# Interface edits in a minibinder against an acetolactate synthase regulatory subunit domain

The surface covered by the binder comprised an exposed strand edge, the helix beside it and the flanking loops of the target, an acetolactate synthase 3 regulatory subunit domain protein from Maricaulaceae. All structures and binding outcomes below were predicted by computation, and none was measured.

Target sequence: MTDTIEIAFRPAEGSVLRLIGLVERRGFEVRGLDLPAMRPDADARLKLSVRSREPGRSLETLGAQIARTHGVIGVQTRPAQAIAEGAS

Starting binder, 67 residues: EETIRFYLEPEDETEKKVKALKSQAKEVEERIKKNKDGDFLKSELKSLLEYIKSRIKKVEKEEKEKQ

Predicted starting complex, target first:
């Protein structure tokens, strides 16, 4: 199970690759991608499944950095361990 | 209309990863053909295609380094 980041953004030239690049530069590997069809007059969504390459990397810190990126409307992070550890 | 998507498990065979990525690259190429030149969506799709192609090369490079 991997961490997930859902990004809502206003599409512009190079937006998707720029967001992926930011994620990778922060030390996360992109394991999966889900990109619904983009339209010029509507918000777009990008969902990335990622894994930290190094221990101690914060998914929430990455999300805050993405949220500060131009064109980003919102970010929802879902850590692989976000669910309370019920029986563990 | 349809979502471009892939998910690569680290334990999957290289051929399976490459096949999944190539399938999505083909889908992106088809969508590029449907867009007019100079449309920003066409530019985004071309960037995505280049990303997928680079992931294919990376997966293949990692396989060679294991052998």
């Amino acid at each position: 199970m991997t961490d997930t980041i859902e990004i809502a953004f206003r599409p512009a030239e190079g937006s998707v690759l720029r967001l992926i690049g930011l994620v990778e530069r922060r030390g996360f590997e992109v394991r999966g991608l889900d990109l619904p069809a983009m339209r010029p007059d509507a918000d777009a969504r990008l969902k990335l499944s990622v894994r930290s390459r190094e221990p101690g990397r914060s998914l929430e810190t990455l999300g805050a950095q993405i949220a500060r990126t131009h064109g980003v409307i919102g970010v929802q992070t879902r850590p692989a361990q976000a669910i309370a550890e019920g029986a563990s | 209309e349809e979502t471009i998507r892939f998910y690569l498990e680290p334990e999957d065979e290289t051929e399976k990863k490459v096949k999944a990525l190539k399938s999505q690259a083909k889908e992106v190429e088809e969508r590029i053909k449907k867009n007019k030149d100079g449309d920003f969506l066409k530019s985004e799709l071309k960037s995505l295609l280049e990303y997928i192609k680079s992931r294919i090369k990376k997966v293949e490079k990692e396989e060679k380094e294991k052998q």

In the starting model, binder I4, F6 and L8 made backbone hydrogen bonds with target L35, L33 and R31, pairing the two proteins strand to strand. The binder's second helix ran from the target loops around A12 and M38 along the helix bearing target L17 and I20. A script chose the edits, all in the binder, and each mutant was compared with the parent, meaning the best design so far.

Mutant 1. The edit was I to W at position 4, a strand residue whose backbone paired with target L35. The result was a large predicted loss. W4 kept the pairing and added side-chain contact with L35, but binder T3 lost its packing against target D34 and L35, as did binder F6 against target G32. The bulky ring may have disturbed the fit of its neighbours.

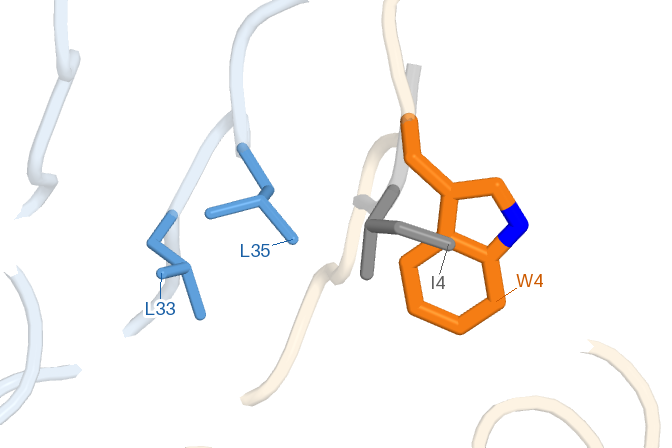
I to W at position 4 is shown with the old side chain in gray, the new one in orange, and target L33 and L35 in blue. The close-ups each come from a single predicted structure, whose polar contacts are dashed; some don't hold up in repeat predictions, and the text doesn't count them.

Mutant 2. L to E at position 8 was combined with L to W at position 48. L8 had paired with the target R31 backbone, while helical L48 had grazed target L33 and L35. Predicted affinity decreased sharply, and no reliable binding arrangement emerged. Tryptophan may have been too large for the space between binder helix and target strand, although the edits were not separated.

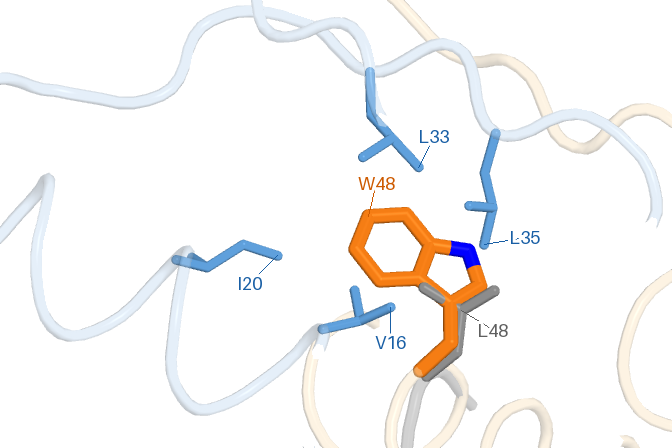
L to W at position 48 is shown with target V16, I20, L33 and L35.

Mutant 3. S to G at position 47 removed a small helix side chain that had rested against target L17. Predicted affinity was essentially unchanged, and the parent was retained. G47 only brushed L17, suggesting that the serine contact had contributed little.

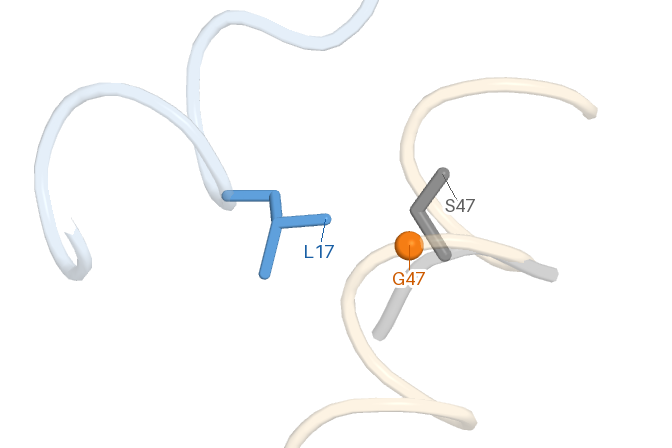
S to G at position 47 is shown beside target L17.

Mutant 4. L to D at position 48 replaced the leucine lying just within reach of target L33 and L35. This was computed to be strongly unfavorable, and the complex could not be modelled with confidence. A carboxylate was probably costly in these nonpolar surroundings, where it would shed water without finding a partner.

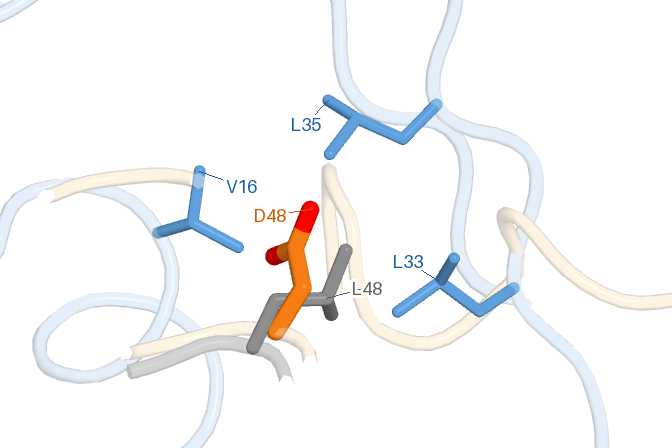
L to D at position 48 is overlaid on the parent's pose, with target V16, L33 and L35.

Mutant 5. The edits were E to W at position 2, I to V at position 4, Y to W at position 7 and K to E at position 58. E2 had grazed target A37, I4 had paired with target L35, and K58 had lacked a lasting contact. Y7 had hydrogen-bonded to target T2 and lain against target R31, G32 and S49. The mutant underperformed in silico. W7 covered target G32, L33, K47 and S49 without the hydrogen bond, V4 added contact with target L33, and W2 and E58 engaged little or not at all. Reduced packing by binder T3 may have mattered, but no single edit could be blamed.

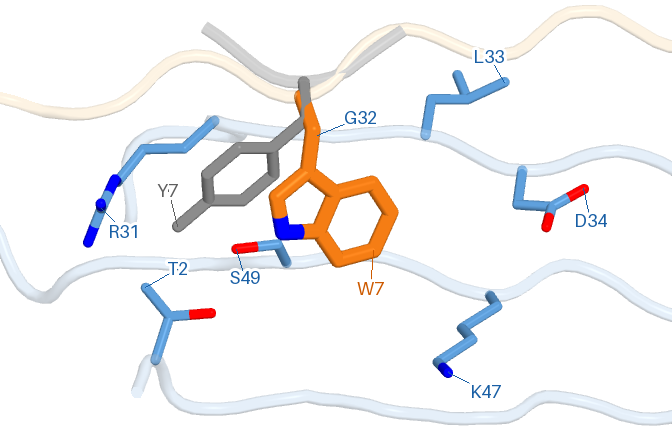
Y to W at position 7 is shown with target T2, R31 to D34, K47 and S49.

Mutant 6. K to H at position 58 altered a helix residue with no persistent target contact. The edit was computed to be neutral and was not kept. H58 also stayed clear of the target, consistent with a peripheral position in this parent.

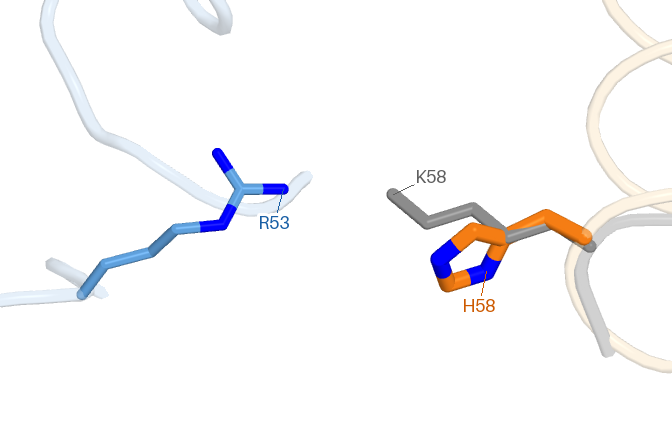
K to H at position 58 is shown with target R53.

Mutant 7. Y to H at position 7 accompanied R to M at position 31. Y7 had contacted target T2, R31, G32 and S49, while the binder's own R31, in its first helix, had skimmed target A37. Predicted affinity decreased. H7 retained target G32 and hydrogen-bonded to target D34, and M31 made no stable contact. Either the smaller ring or the loss of arginine could have been responsible.

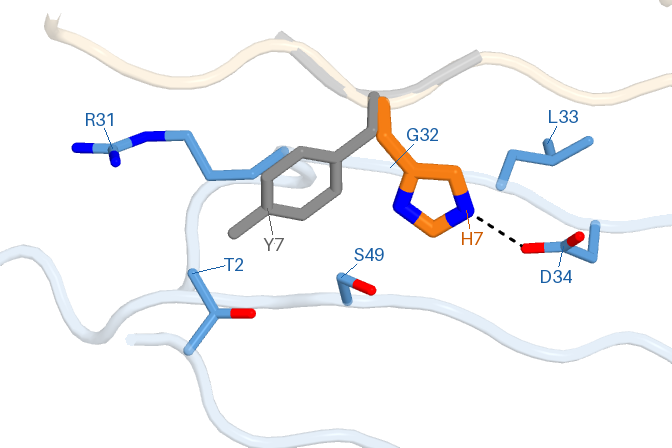
Y to H at position 7 is shown with target T2, R31 to D34 and S49.

Mutant 8. L to K at position 48 put a long, positive side chain where leucine had lightly touched target L33 and L35. A large predicted loss followed, with no dependable placement of the binder. Together with the aspartate result, this suggested that the site rejected charge of either sign. The leucine may also have supported the binder's own fold.

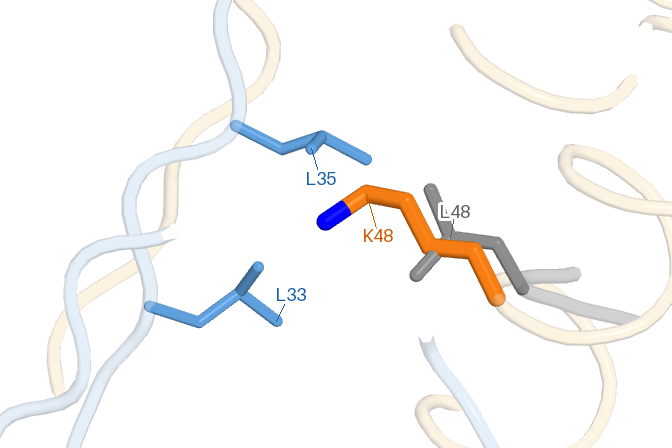
L to K at position 48 is shown beside target L33 and L35.

Mutant 9. L to V at position 41 and E to N at position 44 changed the early turns of the second helix. L41 had packed against target M38, R39 and P40. E44 had touched target E13, G14 and M38 and hydrogen-bonded to the backbone of G14 and S15. The pair gave a predicted gain and became the parent. V41 preserved the leucine's contacts, while N44 bonded to the backbone of target A12, S15 and V16 and packed against G14, V16 and M38. A short, neutral amide can both donate and accept hydrogen bonds, which plausibly suited this turn near acidic target E13, though valine may have contributed too.

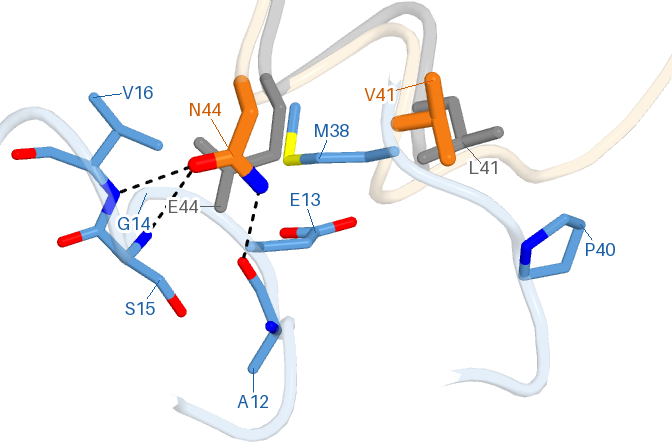
E to N at position 44 and L to V at position 41 are shown with target A12 to V16, M38 and P40.

Mutant 10. This mutant carried T to Y at position 3, P to G at position 10, L to A at position 48 and Y to E at position 51. T3 had lain against target D34, L35 and P36, P10 against target R31, and L48 near target L33 and L35. Y51 had covered target L17 and I20 and hydrogen-bonded to target E24. The combination was computed to be highly unfavorable and yielded no trustworthy complex. Lost nonpolar bulk and a negative charge near E24 were both possible causes.

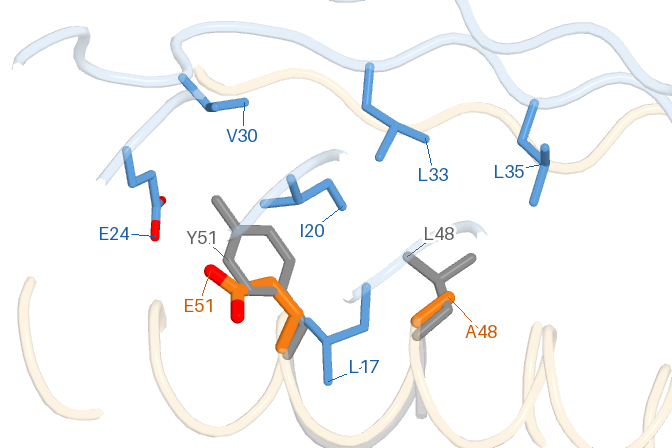
Y to E at position 51 and L to A at position 48 are overlaid on the parent's pose, with target L17, I20, E24, V30, L33 and L35.

Mutant 11. F to I at position 40 replaced a helix residue whose ring had contacted target P11, A12 and P40. The mutant outperformed the parent in silico and replaced it. I40 kept target P11 and A12 but gave up P40, and binder S43 gained a hydrogen bond to the target G14 backbone. The smaller hydrophobic group may have let the helix settle better against this loop.

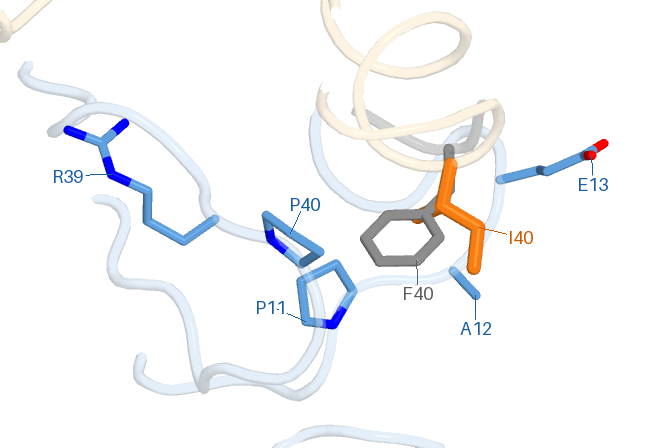
F to I at position 40 is shown with target P11, A12, E13, R39 and P40.

Mutant 12. The edits were E to V at position 2, F to V at position 6, L to Q at position 8 and D to E at position 37. E2 had grazed target L35 and A37, F6 had packed against target G32 and L33, L8 had paired with target R31, and D37 had touched target P40. Predicted affinity decreased greatly. V6 kept only its backbone bond to target L33, and the other new residues made glancing contacts. Weaker packing and pairing along the strand offered a likely explanation, although binder S43 also lost its bond to target G14.

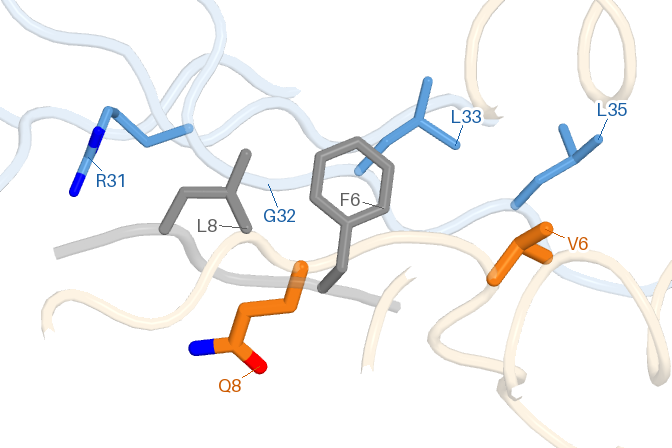
F to V at position 6 and L to Q at position 8 are shown with target R31, G32, L33 and L35, the parent overlaid on the mutant's pose.

Mutant 13. T to Y at position 3 enlarged the residue just before the strand, which had rested on target D34, L35 and P36. The outcome was a predicted loss. Y3 packed against target L35, A37 and M38 and bonded to the backbone of L35 and M38, while binder E2 came close to target D34. The added contacts did not explain the loss, but repulsion between those two acids might have offset them.

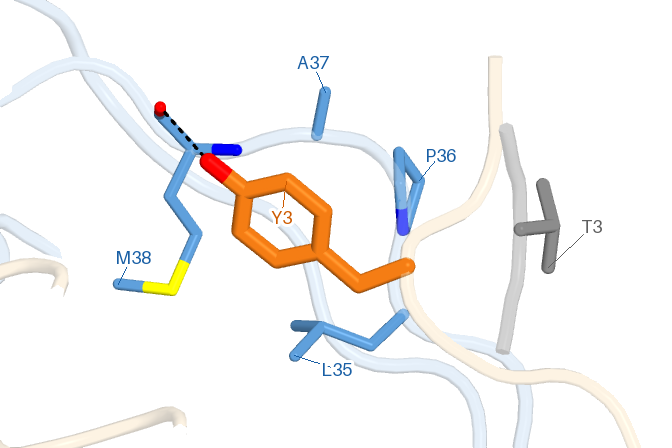
T to Y at position 3 is shown with target L35 to M38, the parent overlaid on the mutant's pose.

Mutant 14. E to H at position 2 came with L to M at position 8, L to T at position 48 and R to F at position 55. E2 and L48 had made marginal contacts around target L35, while L8 and R55 had bonded to the backbone of target R31 and V30, respectively. The mutant underperformed by a wide margin in silico. M8 kept its bond and packed against target R31, but F55 lost the V30 bond, and H2 and T48 touched the target only faintly. Polar threonine was a reasonable suspect given the other results at position 48, though it was not tested alone.

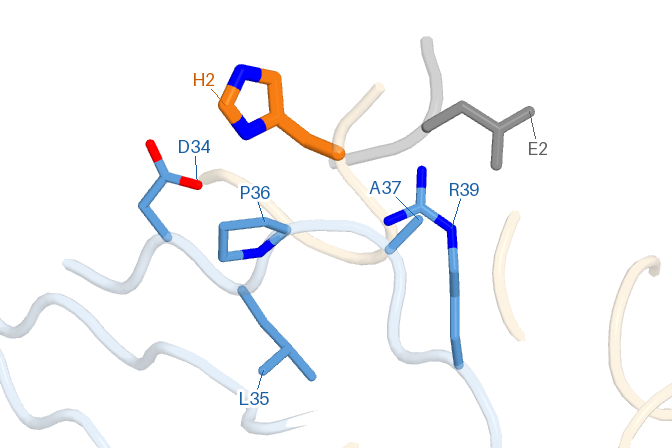
E to H at position 2 is shown with target D34 to A37 and R39.

Mutant 15. The edits were R to E at position 5, Y to F at position 7, S to A at position 47 and Y to R at position 51. R5 had formed a salt bridge with target D34, and Y7 had lain on target G32 and S49. S47 had touched target L17, and Y51 target L17, I20 and E24. The predicted loss was large, and the binder's placement became uncertain. Charge reversal opposite D34 and a new charge beside the target's nonpolar helix face may both have counted.

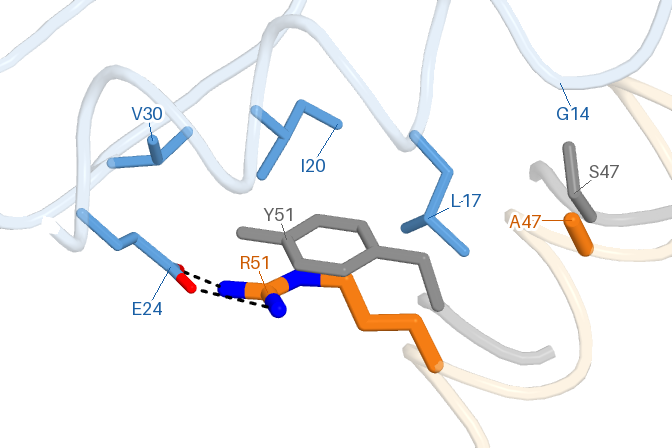
Y to R at position 51 and S to A at position 47 are shown with target G14, L17, I20, E24 and V30.

Mutant 16. R to I at position 5 and Y to K at position 51 replaced the partner of target D34 and the ring contacting target L17, I20 and E24. The pair was computed to be very unfavorable, leaving no reliable contacts to inspect. Isoleucine could not form the salt bridge, and lysine probably suited the nonpolar patch poorly, but their shares remained unresolved.

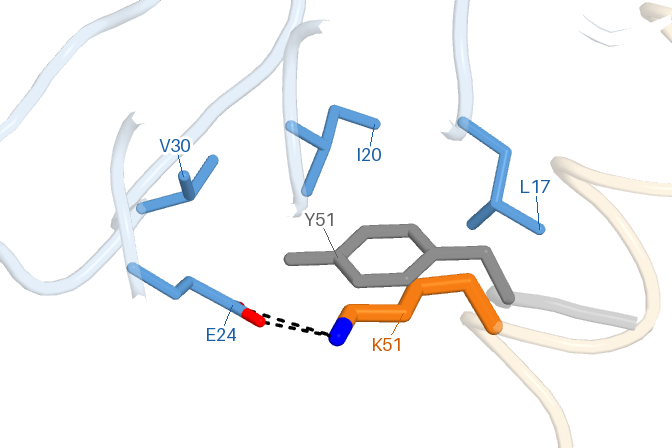
Y to K at position 51 is shown with target L17, I20, E24 and V30.

Mutant 17. E to P at position 9 changed a loop residue just beyond the strand that had held no consistent target contact. Predicted affinity decreased steeply. The P9 backbone hydrogen-bonded to target R31, but packing was lost between binder P10 and target R31, binder T3 and target L35, and binder N44 and target G14. Other contacts formed, so the cause was unclear, though proline's rigid backbone may have strained the loop.

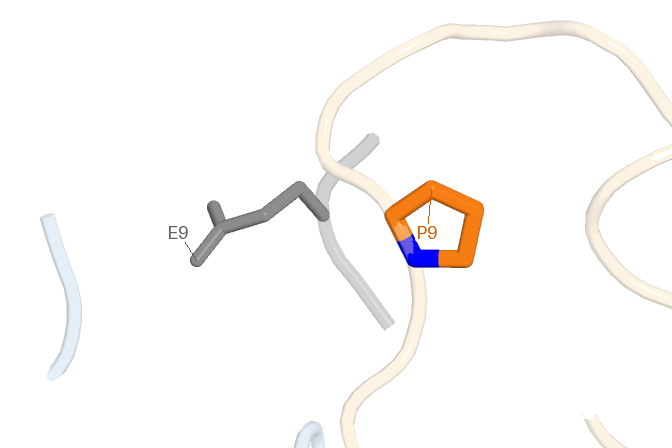
E to P at position 9 is shown, with no target residue near enough to be drawn.

Mutant 18. Y to D at position 7 and P to A at position 10 replaced residues that had packed against target G32 and S49, and target R31, respectively. The mutant roughly matched the parent in silico and was not carried forward. D7 made only slight contact and A10 none that lasted, but binder L8 and E9 now packed against target R31, and E9 against target T2. These loop contacts may have compensated.

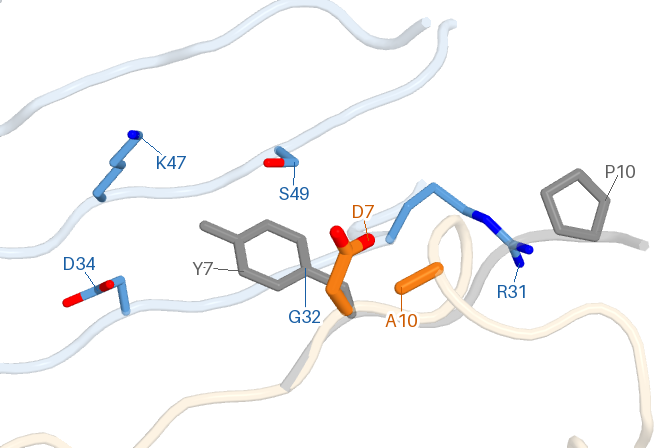
Y to D at position 7 and P to A at position 10 are shown with target R31, G32, D34, K47 and S49.

Mutant 19. The edits were P to A at position 10, S to G at position 47, Y to V at position 51 and R to L at position 55. P10 had touched target R31, S47 target L17, and Y51 target L17, I20 and E24, while R55 had bonded to the target V30 backbone. The set was computed to be favorable and was kept. V51 packed against target I20, while A10, G47 and L55 made little or no contact. Binder E9 gained salt bridges with target R31 and R51, and binder L8 packed against R31. Removing proline may have freed the loop while valine kept position 51 nonpolar. However, A10 and G47 had each appeared in a neutral mutant, so the gain could be assigned only to the combination.

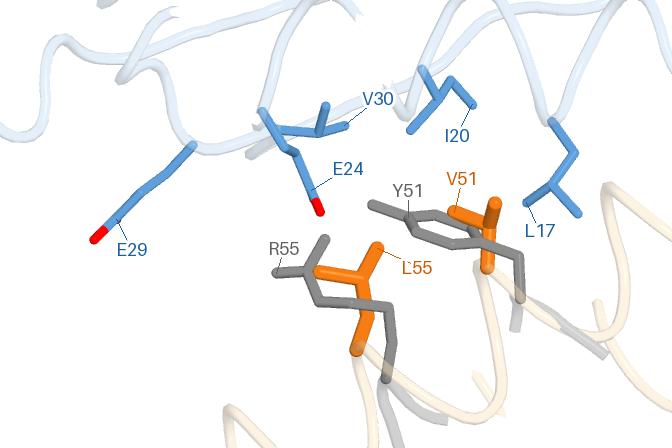
Y to V at position 51 and R to L at position 55 are shown with target L17, I20, E24, E29 and V30.

Mutant 19, which also inherited the edits of mutants 9 and 11, was the best design overall. It far outperformed the starting binder in silico, and its interface was predicted with confidence.

Final binder: EETIRFYLEAEDETEKKVKALKSQAKEVEERIKKNKDGDIVKSNLKGLLEVIKSLIKKVEKEEKEKQ

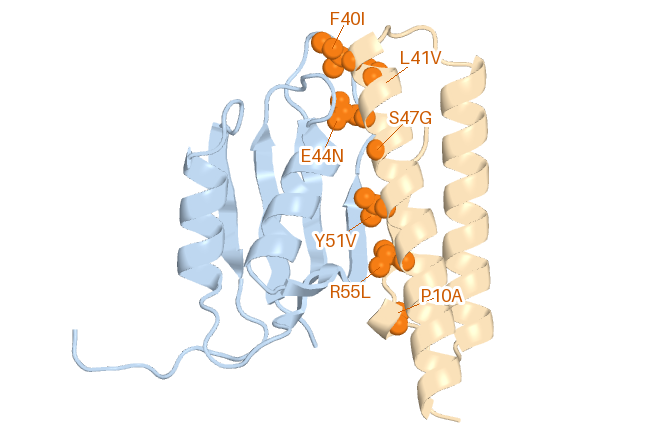
The whole final complex is shown with the target in pale blue, the binder in pale orange and the side chains that differ from the start as orange spheres.

Along the target's strand, the predictions favored backbone pairing through binder positions 4, 6 and 8, supported by a compact residue at 3, arginine at 5 opposite target D34, and phenylalanine at 6 over target G32 and L33. They also favored a following loop whose acidic residue at 9 could reach target R31 and R51. Tyrosine at 7 and serine at 47 appeared dispensable.

On the binder's second helix, the predictions favored modest branched hydrophobic residues at 40 and 41 against the target loops, asparagine at 44 to bond with the target backbone, leucine at 48 and an uncharged side chain at 51 over target I20. Several of these preferences rested on combined edits. The clearest things to avoid were charge at 48, large aromatic rings at 3 or 4, and proline at 9. Charge at 51 and removal of arginine at 5 also accompanied large predicted losses, though always alongside other edits.